The target was cell shape determination protein CcmA from an unclassified Candidatus Eisenbacteria.

Target sequence: MMKFMSRPEKSEEIPPPNTIIGLGSSVRGTLMVSGTLRIEGEFEGDILNCERLQIGEHGLMRADIEVRDALILGRVVGNVRALGVLEMRSGARVEGDIAATSVVMEQGVHFSGRCTMLDGGTETLEFGSERTHAREHARG

Starting minibinder sequence: PPRIVITKNSEFPLGVFVTIEVKANEDGNPYALIQDEDGNYYVLDDNGKQTKLGKDRARAEELAEEVVRAAQ

Backbone model:
């Protein structure tokens, strides 16, 4: 039994992504992701249900994006709506409209588009969590 | 690295198409150089304060660094 001592963890770690599009990959289509999506390669299309988006420094994303939080080191072409924080690190380039509760841009960021600031306390996801009209059967 | 944070309280041309470059002056103080569709330049400092700089890019770049230095 070691220790002797139990220490509190020194840092909170970011959960690993549920889905990774790796460097050198190129994907076009519609991707449904629950949780965290990391893009190190190229993606074009639609993203559904993504909560956290991470775009690595070599990542390129051509999509309209709605997430809670986004961390961008690479390039985005499309509109970004982040219900919480949209963070762009040095070298990031974003072309399109952005909407977020807070936008962080490091030195070396380039952005082109319209920016709208969201109210941080307003979430309308309860509409989407109710399936009031379950149709039925189709059947023959 | 130095960074700019934009929130609802920042003086920012919301809803207007802009091009933004985030830079730092010679003392390392961050700022955003902003150009709108009409060609107006602005600087946004790290306190969220915006200053209009006119339409000449070279002059605007000089003024932006002066404004940021004076605000520090």

All structures, and all gains, losses and ties in binding, were computed rather than measured.

## Round 1: V22P

With V22P engineered into the binder, the target was predicted to find it a far looser partner. In the binder's second strand, V22 had rested against target M105, E106 and Q107 and formed backbone hydrogen bonds with G108 and V109. The variant could not be placed reliably. Proline lacks an amide hydrogen, so it probably disrupted this strand pairing.

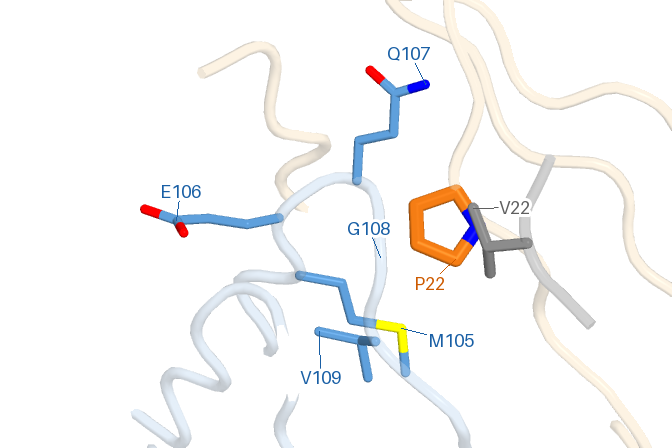
V22P beside target M105 to V109, with the old side chain gray, the new one orange and target residues blue. These views use one predicted model apiece and draw its polar contacts as dashes; the text counts only contacts that most of the models share.

## Round 2: K8N

For predicted binding, K8N was strongly detrimental. Binder loop residue K8 had formed a salt bridge with target D119, and no dependable bound structure emerged with asparagine. A shorter, neutral side chain cannot supply that charge pair, which may explain the loss.

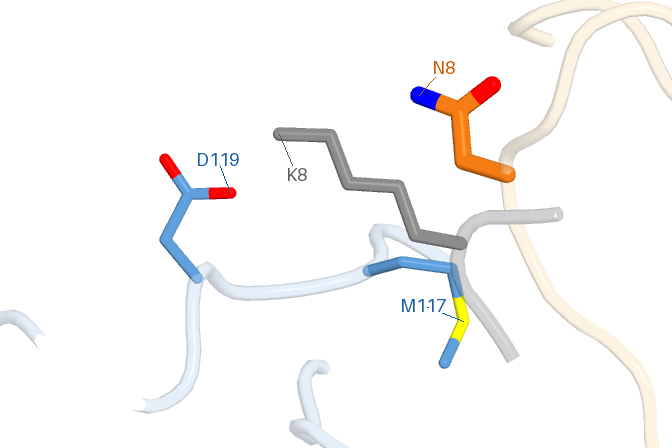
K8N overlaid on the earlier design's pose, with target M117 and D119.

## Round 3: I6V

I6V was flagged as probably far looser than the working design in the model. In the binder's first strand, I6 had paired with the backbone of target V103 and contacted M117. Valine is only one carbon smaller, yet the binder's placement became uncertain, suggesting a need for a close side-chain fit.

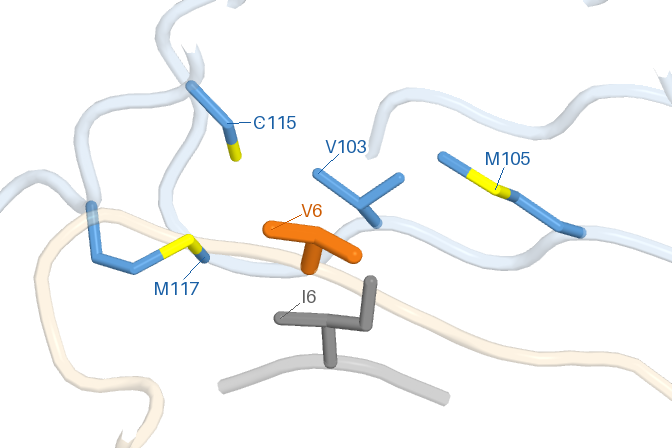
I6V overlaid on the earlier design's pose, with target V103, M105, C115 and M117.

## Round 4: V18L

Owing to V18L, the modelled complex weakened greatly. V18, in the binder's second strand, had lain against target F111 and bonded to the G113 backbone, whereas leucine only grazed G113. Binder G15 also lost its backbone bond to target C115, and binder E21 its contact with target H110. Leucine, longer and less inclined to form strands, may have disturbed the pairing on both sides.

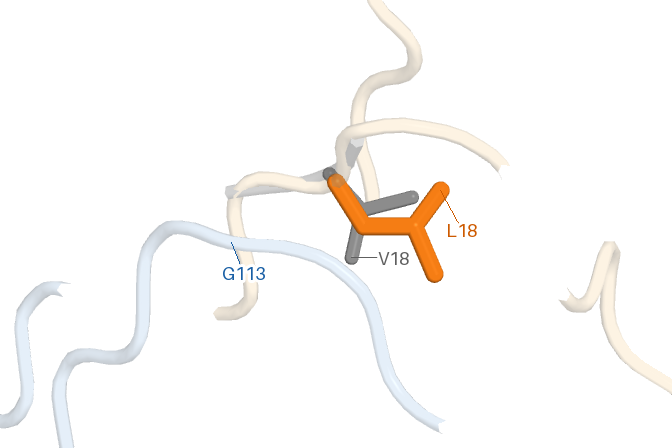
V18L near target G113, with the old binder overlaid on the new pose.

## Round 5: R3P

With R3P built in, the binder was expected to be a much looser partner. Its first-strand residue R3 had leaned on target V104 and E106, and the variant had no reliable binding arrangement. Proline probably distorted the strand, although losing the arginine side chain could also have mattered.

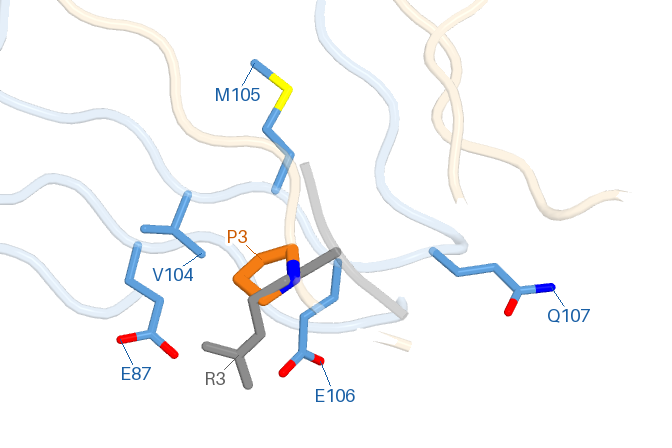
R3P overlaid on the earlier design's pose, with target E87 and V104 to Q107.

## Round 6: K8I

K8I was highly detrimental to computed binding. Isoleucine could not reproduce the binder loop's salt bridge to target D119, and the bound position was again unresolved. With both a polar and a hydrophobic replacement faring badly, lysine's charge seemed the likeliest missing feature.

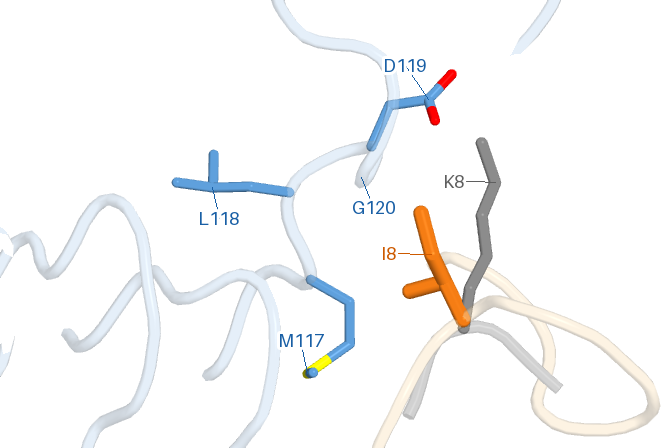
K8I with target M117, L118, D119 and G120.

## Round 7: F17H

F17H registered as probably tighter than the working design in the prediction, and was carried forward. Binder loop residue F17 had contacted target S112, G113 and R114. Histidine kept the G113 contact, while binder K8 gained one with target M117. A smaller, more polar ring may have suited this polar stretch better.

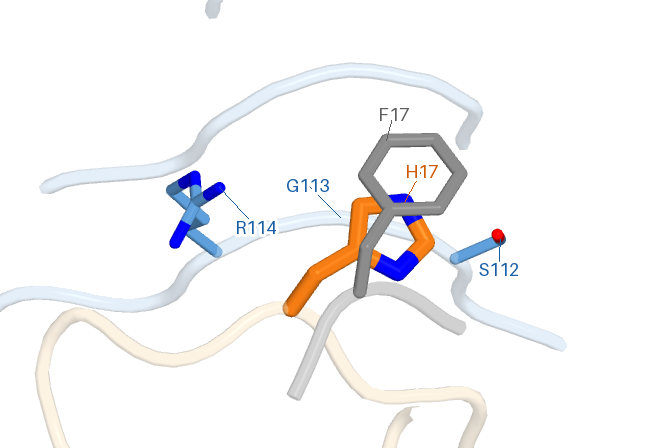
F17H with target S112, G113 and R114.

## Round 8: V16P

With V16P, the predicted complex weakened relative to the working design, which now contained H17. Binder loop residue V16 had brushed target G113, R114 and C115, and proline brushed only the first two. Binder K8 traded its contact with target M117 for one with D119, and binder H17 reached target S112. Proline's rigid backbone may have strained the loop.

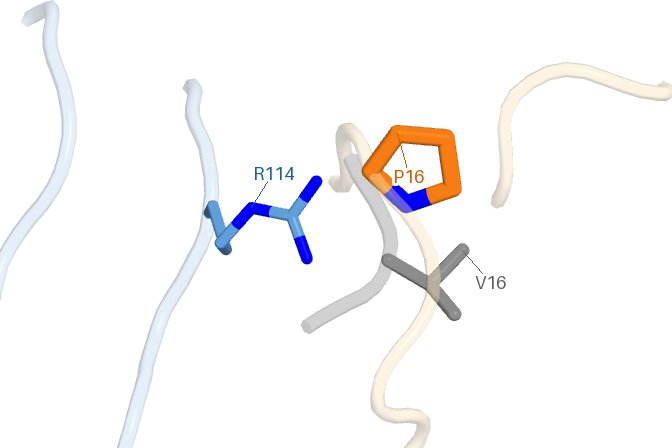
V16P beside target R114.

## Round 9: I4W

Once I4W was introduced, the target was predicted to hold the binder far more loosely. This first-strand position kept its backbone bond to target M105, and tryptophan added a contact with target M2. Binder I6 also gained side-chain contact with target V103, while binder T19 met target H110 and hydrogen-bonded to S112. These gains did not explain the decline, though the bulky ring may have been hard to accommodate.

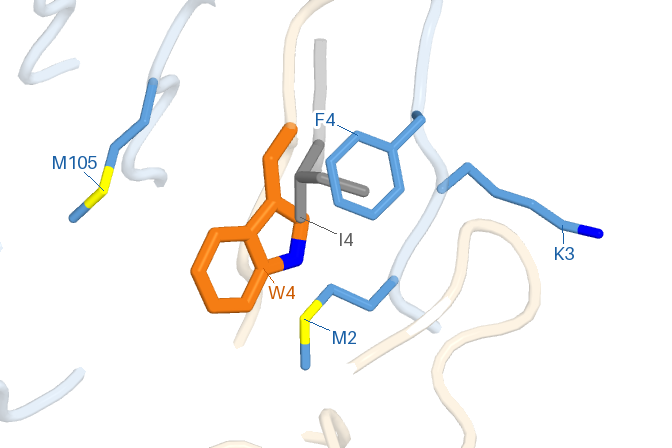
I4W with target M2, K3, F4 and M105, the old binder overlaid on the new pose.

## Round 10: I20F

For modelled affinity, I20F was severely detrimental. Like isoleucine, phenylalanine in the binder's second strand touched target M105 and F111 and bonded to the F111 backbone. Binder T19 gained a hydrogen bond to target S112, but binder I6 lost the contact it had by then with target M105. The larger ring possibly upset the shared hydrophobic packing.

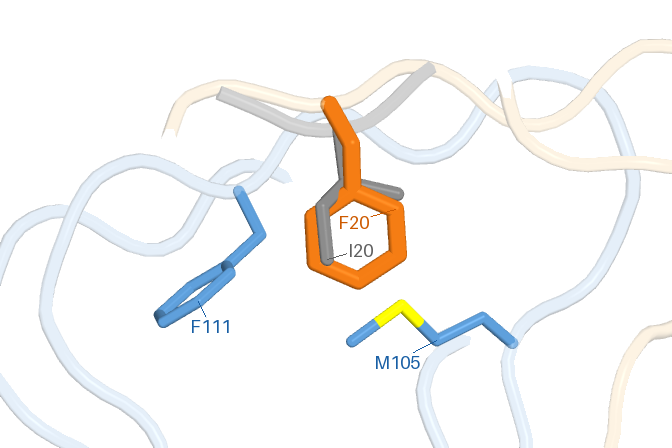
I20F with target M105 and F111.

## Round 11: I6Y

The prediction flagged I6Y as probably much looser than the working design. Tyrosine retained the backbone bond to target V103 and contacts with M105 and M117, and also pressed against V103. Binder R3 gained a salt bridge to target E87, but binder K8 and T19 lost contact with target M117 and S112, respectively. Together with I6V, this suggested a site fitted to isoleucine's size and shape.

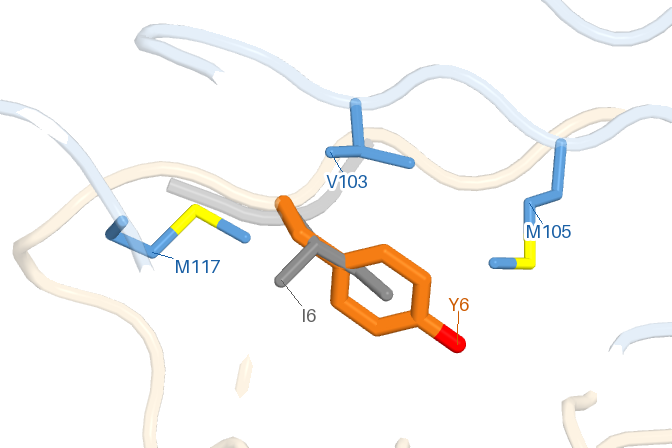
I6Y with target V103, M105 and M117.

## Round 12: I4R

As a result of I4R, the computed complex weakened sharply. The binder shifted, and its backbone bond to target M105 gave way to glancing contact with V104 and M105. Binder I6 lost target M117, and binder T19 moved from target S112 to H110. Like tryptophan, the long, charged arginine appeared to be a poor substitute for a compact hydrophobic residue.

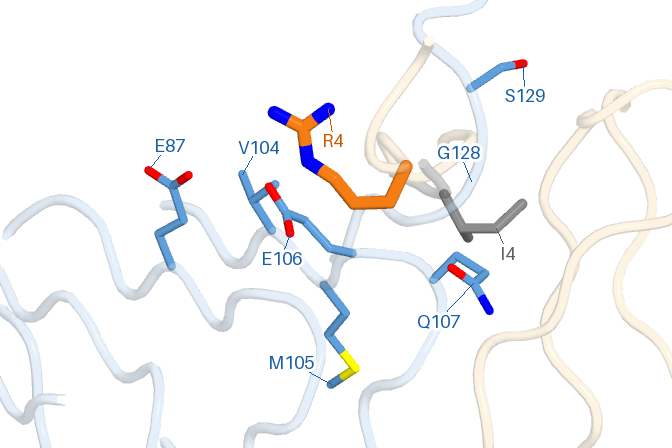
I4R with target E87, V104 to Q107, G128 and S129, the old binder overlaid on the new pose.

## Round 13: T7S

With T7S engineered in, the binder was predicted to be an essentially unchanged partner, and the change was not kept. Binder loop residue T7 had only skimmed target T101, S102 and M117, and serine still skimmed T101 and M117. Threonine's extra methyl group apparently contributed little.

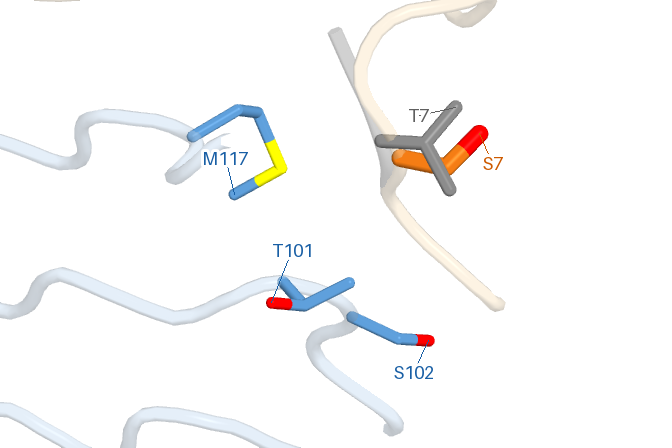
T7S with target T101, S102 and M117.

## Round 14: V16E

For expected binding, V16E was roughly neutral, so valine stayed. Glutamate made the same faint contacts with target G113, R114 and C115, forming no salt bridge with the arginine. This tolerance supported the idea that proline's cost in this binder loop had come from its backbone constraints.

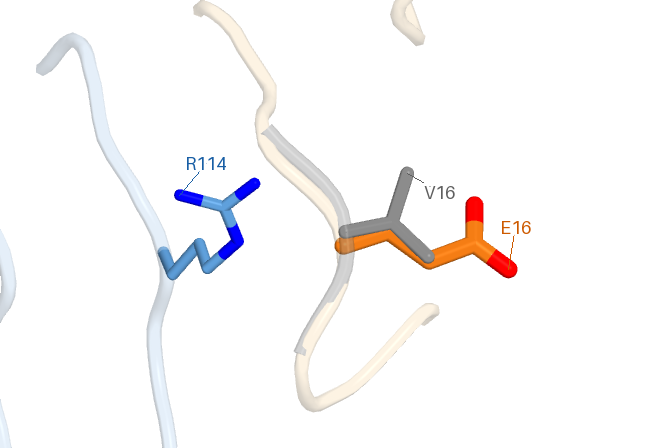
V16E beside target R114.

## Round 15: P1I

P1I was flagged as probably indistinguishable from the working design in predicted affinity, and was not adopted. Both residues lay against target E106 from the binder's N-terminus, where chain flexibility may have accommodated either shape.

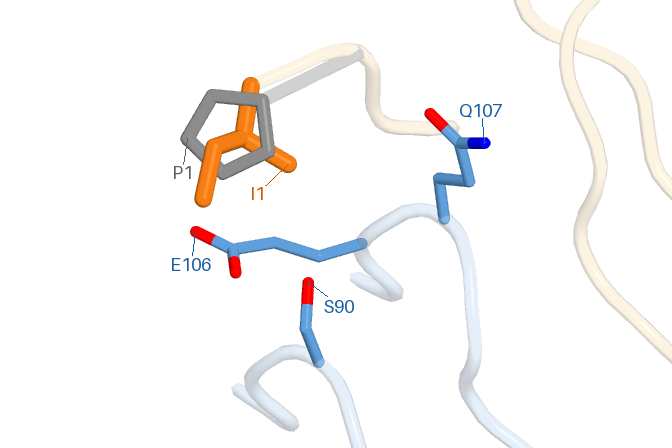
P1I with target S90, E106 and Q107.

## Round 16: L14K

Owing to L14K, the modelled complex strengthened, and the change joined F17H in the working design. In this binder loop, lysine contacted target M117 as leucine had, while binder K8 lost its own M117 contact. Lysine's hydrocarbon stem may have preserved the packing while its charged tip faced solvent, but no new contact accounted for the gain.

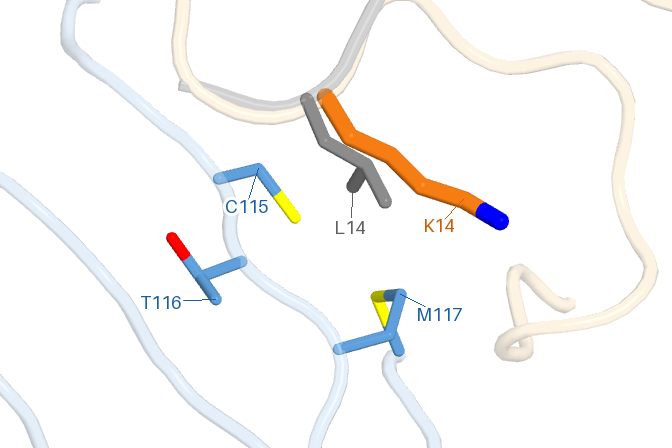
L14K with target C115, T116 and M117.

## Round 17: P1S

With P1S in place, the target was expected to bind about as tightly as before, and proline was retained. Serine kept the binder's N-terminal contact with target E106 and added a hydrogen bond to target S90. At a chain end, such a bond may offer little advantage over bonding to water.

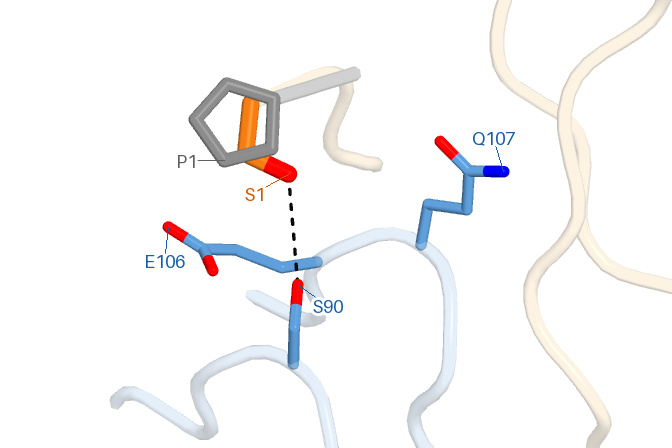
P1S with target S90, E106 and Q107.

## Final design and target preferences

The best design carried F17H and L14K. It was predicted to bind far better than the starting design, with a confidently modelled interface.

Final sequence: PPRIVITKNSEFPKGVHVTIEVKANEDGNPYALIQDEDGNYYVLDDNGKQTKLGKDRARAEELAEEVVRAAQ

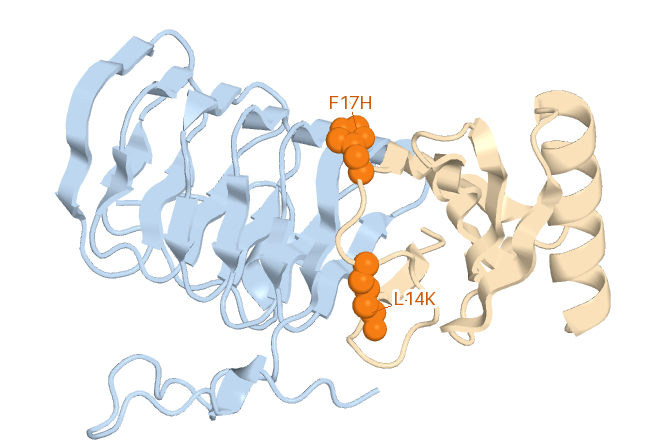
The whole final complex, with the target pale blue, the binder pale orange and the side chains changed by L14K and F17H as orange spheres.

The predictions favored a binder whose two strands and adjoining loops paired with the target's backbone. Binder P2, I4 and I6 bonded to target Q107, M105 and V103, respectively, while binder G15, V18, I20 and V22 bonded along target G108 to C115. The preferred strand side chains were compact, hydrophobic and branched near the backbone: isoleucine at binder positions 4, 6 and 20, and valine at 18 and 22. Target M105, F111 and M117 supplied much of the hydrophobic surface.

In the binder's loops, the predictions favored histidine at 17 and lysine at 14. Lysine was also preferred at 8, although its starting salt bridge to target D119 was not among the final contacts. Binder positions 1, 7 and 16 tolerated some variation without benefit.

The predictions argued against proline at binder positions 3, 16 and 22, aromatic rings at 4, 6 and 20, and arginine at 4. Even the conservative I6V and V18L carried large predicted costs, so the favored approach was to preserve the fit of the paired strands and seek gains in the neighboring loop.